The starting design is a 122-residue nanobody directed against ferredoxin, a small iron-sulfur protein of electron transfer. The model cannot place it on the target with any confidence, so at the outset there are no contacts to rely on. All structures and outcomes here are computed rather than measured, with each effect judged by comparing predicted interfaces.

The target sequence is: MVKVTIDRPGCISCESCWTLCPDVFEQNPEDEFSEIMEQYRVNDNPAEGEVPEDLADCVWEAADSCPVTVIIVED

The starting nanobody is: QVQLQESGGGLVQAGGSLRLSCAKSGRRITIIAMGWFRQAPGKEREFVAAIERAYDSINYADSVKGRFTILRDKGMNTAYLQMNSLEPEDTAVYYCAAILGLEPDRDRFSFWGQGTQVTVSS

Residues are numbered sequentially along each chain, without an antibody numbering scheme. Each variant is made from the best design so far, the template, and compared with it.

We begin with L102F in the nanobody's CDR3, where Leu102 has no partner we can assign. Computed binding stays about level, and the starting design remains the template. The phenylalanine does settle against the target's Lys3, Ile72, Val73 and Glu74, but covering this partly charged patch with an aromatic ring seems to bring no net benefit.

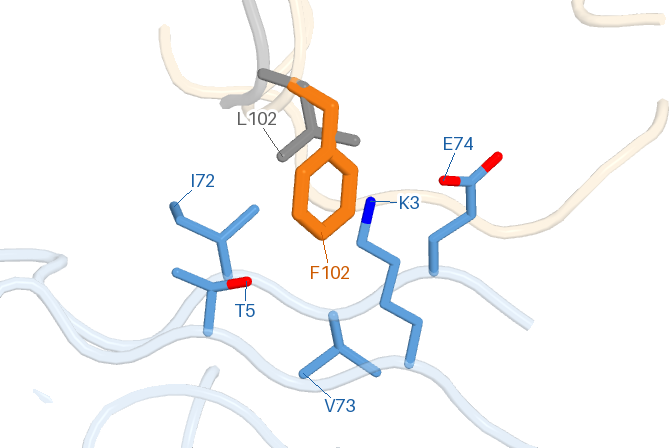
L102F with target Lys3, Ile72, Val73 and Glu74; in the close-ups the old side chain is gray, the new one orange and the target's residues blue. Only one of the repeated predictions is pictured each time, with dashes for its possible hydrogen bonds; the text counts only contacts that most of the models share.

G101L puts a branched hydrophobic side chain on the neighboring glycine, whose contacts are equally uncertain. Computed binding goes down. The nanobody still has no reliable placement, so contacts cannot explain the drop, though the loop may need glycine's small size or backbone freedom.

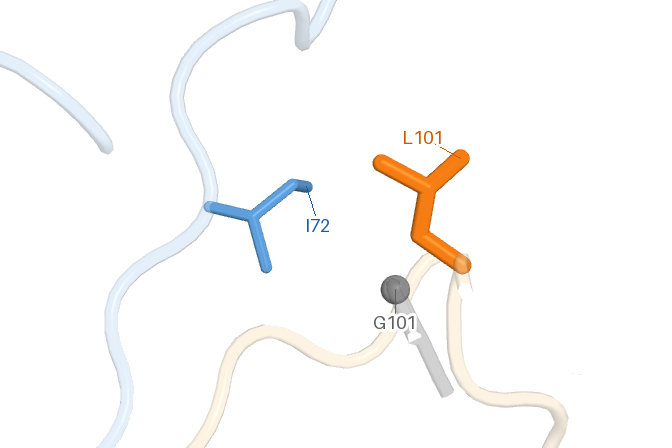
G101L shown with target Ile72.

In CDR1, R28E reverses the charge of an arginine with no established partner in the starting design. This lowers computed binding, and the way the variant sits remains unresolved. The target is rich in aspartate and glutamate, so trading a positive charge for a negative one plausibly adds repulsion.

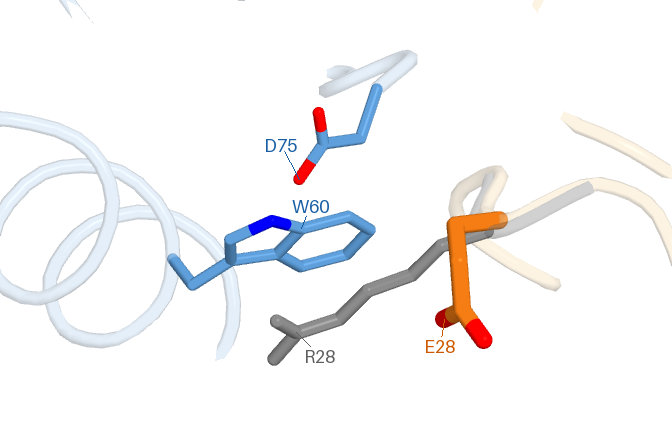
R28E shown with target Trp60 and Asp75.

L102N replaces the unplaced CDR3 leucine with a small polar amide. Computed binding goes up, and this variant becomes the template. The nanobody now has a definite position, with Asn102 hydrogen-bonding to the target's Glu74. An amide can donate a hydrogen bond to a carboxylate, which neither leucine nor phenylalanine can do with its side chain, and that probably helps fix the loop.

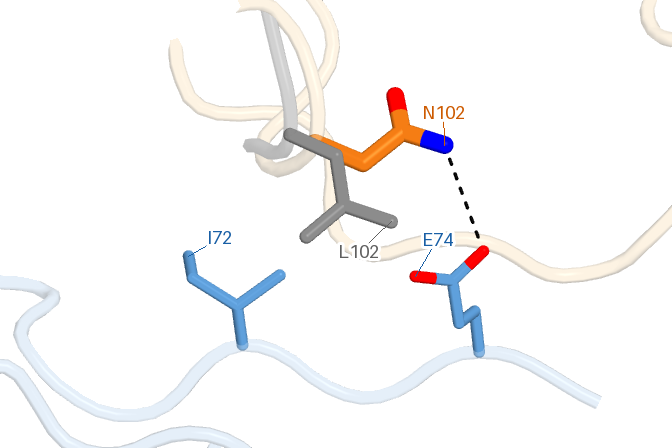
L102N shown with target Ile72 and Glu74.

In this template, the nanobody's Gly101 just grazes the target's Ile72, and G101R gives it a long, charged side chain. Computed binding falls sharply, and the model can no longer place the nanobody reliably. Positive charge is evidently not enough, even against an acidic target. There may simply be no room for arginine beside Ile72.

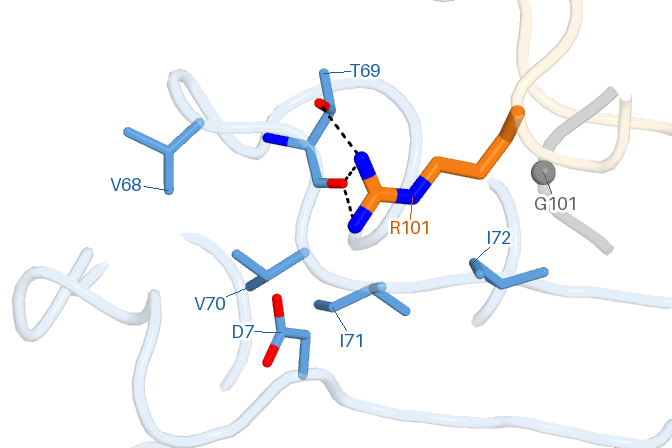
G101R shown with target Asp7 and the stretch from Val68 to Ile72.

R53S shortens a CDR2 arginine that forms a salt bridge with the target's Asp64 and rests against Thr69. The result is a rise in computed binding, so the template now carries R53S/L102N. Ser53 gives up the salt bridge but keeps the contact with Thr69 and adds a hydrogen bond to it. A short hydroxyl side chain probably suits this threonine-bearing loop better than a long, flexible one reaching across to the helix.

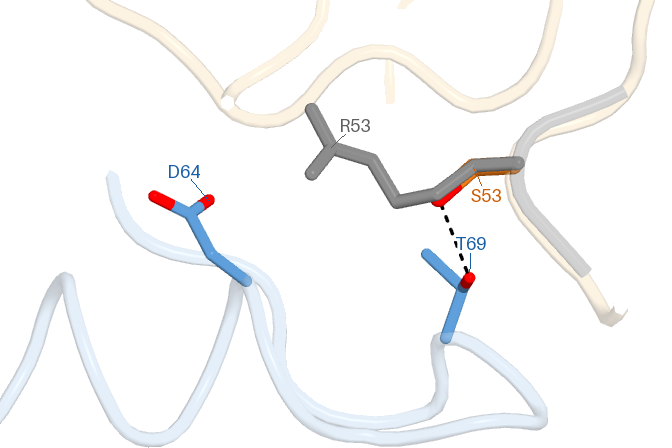
R53S shown with target Asp64 and Thr69.

T30Y alters a CDR1 residue that is closely engaged with the target's last strand. Thr30 lies against Ile72 and hydrogen-bonds to the backbone of Val73 through both its own backbone and its hydroxyl. Computed binding goes down steeply, and the placement becomes uncertain. Tyrosine also has a hydroxyl, but carries it at the far end of a large ring, where it is unlikely to reach the same backbone without forcing the chains apart.

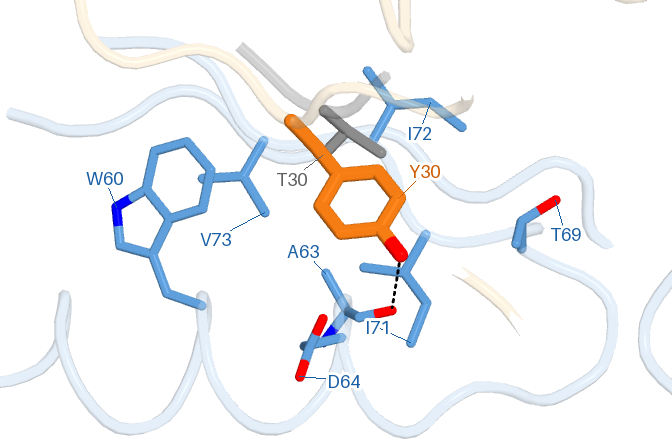
T30Y shown with target residues including Trp60, Asp64, Ile72 and Val73.

With G101T, the glycine that brushes the target's Ile72 acquires a compact, polar side chain. Computed binding takes a large fall, and no dependable arrangement of the complex survives. Since leucine, arginine and threonine differ so much in chemistry, the likely common problem is crowding or a restricted backbone.

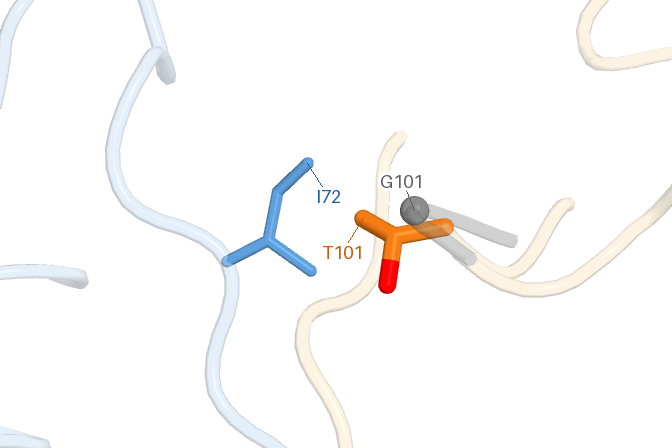
G101T shown with target Ile72.

S53L exchanges the nanobody's serine, which touches and hydrogen-bonds to the target's Thr69, for a larger hydrophobic residue. Down goes computed binding, and the template keeps its serine. Leucine still contacts Thr69 but cannot make the hydrogen bond. Elsewhere, the nanobody's framework picks up a salt bridge from Arg72 and a backbone hydrogen bond from Gly75, both to the target's Asp64. These apparently do not make up for the poorer match at Thr69.

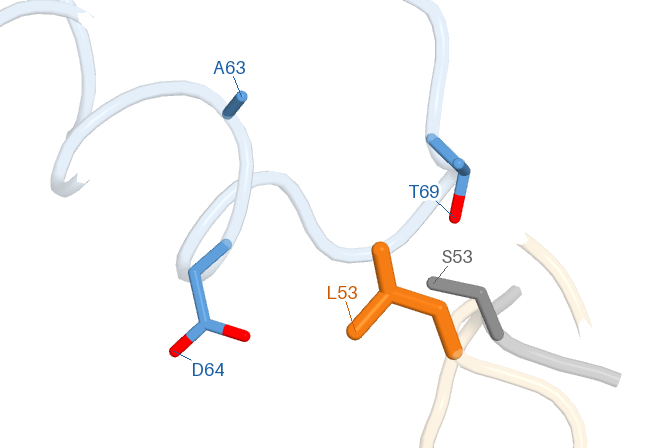
S53L shown with target Ala63, Asp64 and Thr69.

N102Q adds one methylene to the CDR3 asparagine that hydrogen-bonds to the target's Glu74. Computed binding drops a long way. Yet Gln102 retains a hydrogen bond to Glu74 and even leans on Ile72, so the contacts do not account for the loss. Perhaps the longer side chain makes its bond only with less favorable geometry, or asparagine better supports the shape of the loop.

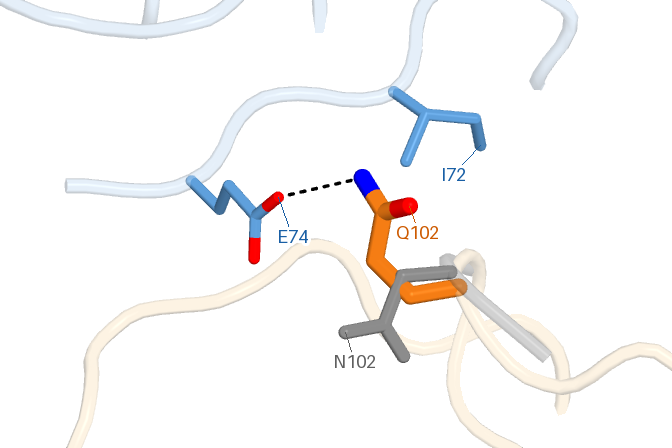
N102Q shown with target Ile72 and Glu74.

Back in CDR1, I31T makes a smaller, polar residue of an isoleucine that has only a glancing contact with the target's Thr69. Computed binding goes up, and I31T joins the template. Thr31 is just as marginal to the interface, and the nanobody's Tyr55 stops packing against the target's Pro67, so no new contact explains the gain. An indirect effect on the loop is possible.

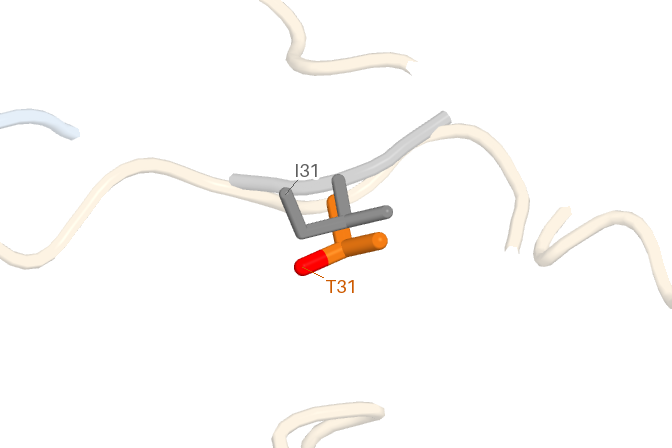
Close-up of I31T, with no target residue near enough to be drawn.

A54V enlarges a CDR2 alanine that sits against the target's Val68 and hydrogen-bonds to Thr69 through its backbone. There is no real change in computed binding, and the template stands. Valine keeps the Val68 contact and loses the hydrogen bond, while the nanobody's Tyr55 regains its packing on Pro67. These small gains and losses may cancel.

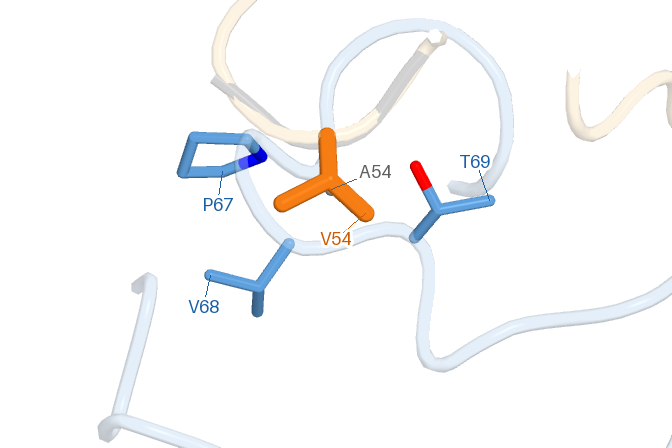
A54V shown with target Pro67, Val68 and Thr69.

G101P puts a rigid ring in place of the CDR3 glycine at the edge of the target's Ile72. This sends computed binding down. Proline packs more fully on Ile72, but the nanobody's Arg28 loses a salt bridge with the target's Asp64. Extra bulk or stiffness here may shift the whole nanobody, which would fit with glycine outperforming every replacement tried.

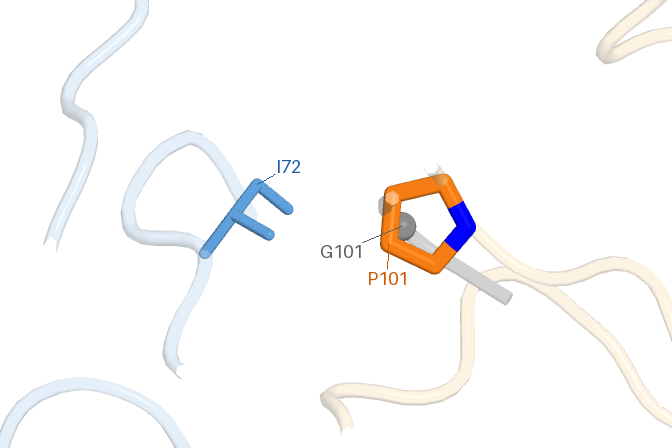
G101P shown with target Ile72.

A54T introduces a hydroxyl at the alanine that contacts the target's Val68 and makes a backbone hydrogen bond to Thr69. Computed binding is essentially unchanged, so alanine stays. Thr54 preserves both interactions and adds a hydrogen bond to the backbone of Val68, and the nanobody's Tyr55 again packs on Pro67. The added contacts bring no clear return, suggesting that this position accepts several small side chains without much preference.

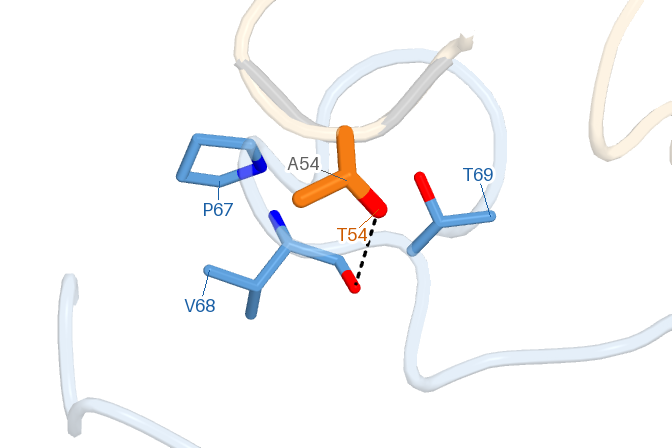
A54T shown with target Pro67, Val68 and Thr69.

S53R restores the original CDR2 arginine in place of the serine that packs on and hydrogen-bonds to the target's Thr69. The loss in computed binding is large. Arg53 still touches Thr69 and recovers its salt bridge with Asp64, but the hydrogen bond disappears, as does the salt bridge from the nanobody's Arg28 to that same aspartate. The two arginines probably compete for one carboxylate. Together with the leucine result, this points to a short hydrogen-bonding side chain as the better fit.

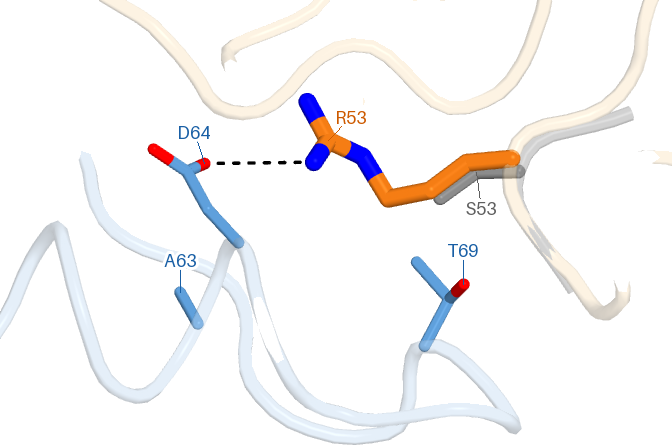
S53R shown with target Ala63, Asp64 and Thr69.

R28N removes the charge from a CDR1 arginine that lies against the target's Trp60, forms a salt bridge with Asp64 and makes a backbone-to-backbone hydrogen bond with Asp75. Computed binding goes down heavily. Asparagine keeps the Trp60 contact and the backbone bond, but the salt bridge is gone, and the nanobody's Arg27 loses its hydrogen bond to the backbone of Asp75. Taken with the earlier glutamate substitution, this suggests that the position needs arginine's reach and positive charge.

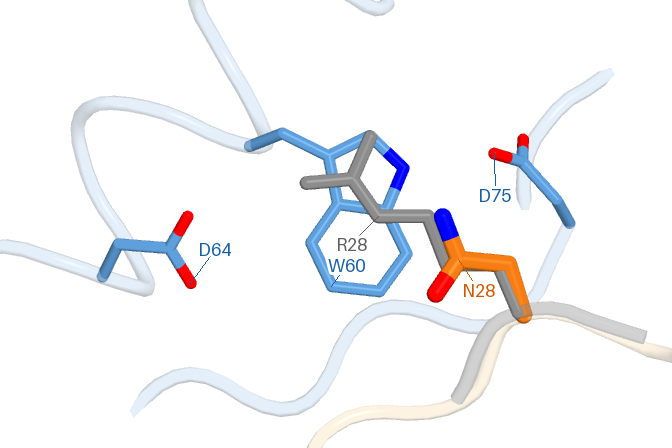
R28N shown with target Trp60, Asp64 and Asp75.

The best design overall is I31T/R53S/L102N. Its computed binding is far above that of the starting nanobody, and its interface is predicted with confidence.

Its sequence is: QVQLQESGGGLVQAGGSLRLSCAKSGRRITTIAMGWFRQAPGKEREFVAAIESAYDSINYADSVKGRFTILRDKGMNTAYLQMNSLEPEDTAVYYCAAILGNEPDRDRFSFWGQGTQVTVSS

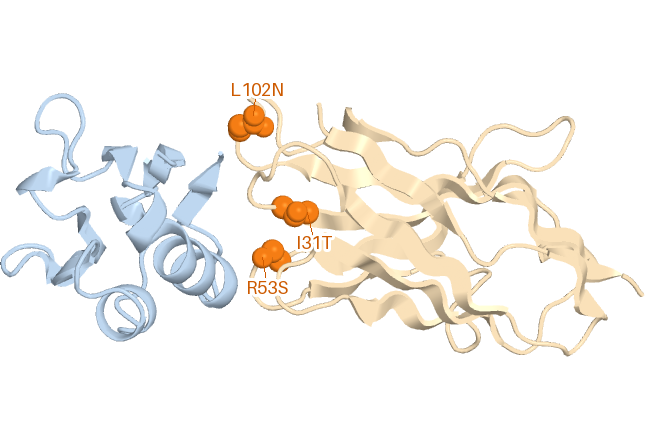
The whole final complex, with the target in pale blue, the nanobody in pale orange and the side chains that differ from the start as orange spheres.

The predictions favor a binder that follows the target's C-terminal stretch from Pro67 to Asp75 and reaches over to the helix carrying Trp60 and Asp64. CDR1 carries much of this interface. Arg28 supplies the long, positive side chain that lies on Trp60 and pairs with Asp64, and Thr30 provides a compact hydroxyl that meets the backbone of Val73 beside Ile72. Arg27 pairs with Glu74 and Ile29 packs against it, although neither was varied. At position 31, threonine is preferred to isoleucine for reasons that remain unclear.

Against the target's loop from Pro67 to Thr69, the model prefers a small hydrogen-bonding serine at CDR2 position 53. Alanine, valine and threonine serve about equally at 54, and the untested Tyr55 contacts Val68 and the backbone of Pro67. In CDR3, the favored pair is glycine at 101 and asparagine at 102, whose short amide meets Glu74.

The changes to avoid, by these predictions, are a neutral or acidic residue in place of Arg28, a bulky ring at 30, a large side chain at 53 (especially an arginine competing for Asp64), replacement of Gly101 and a longer amide at 102. Added contacts alone are a poor guide here, since the modelled interface appears to depend more on side chains of the length and charge that each site can accommodate.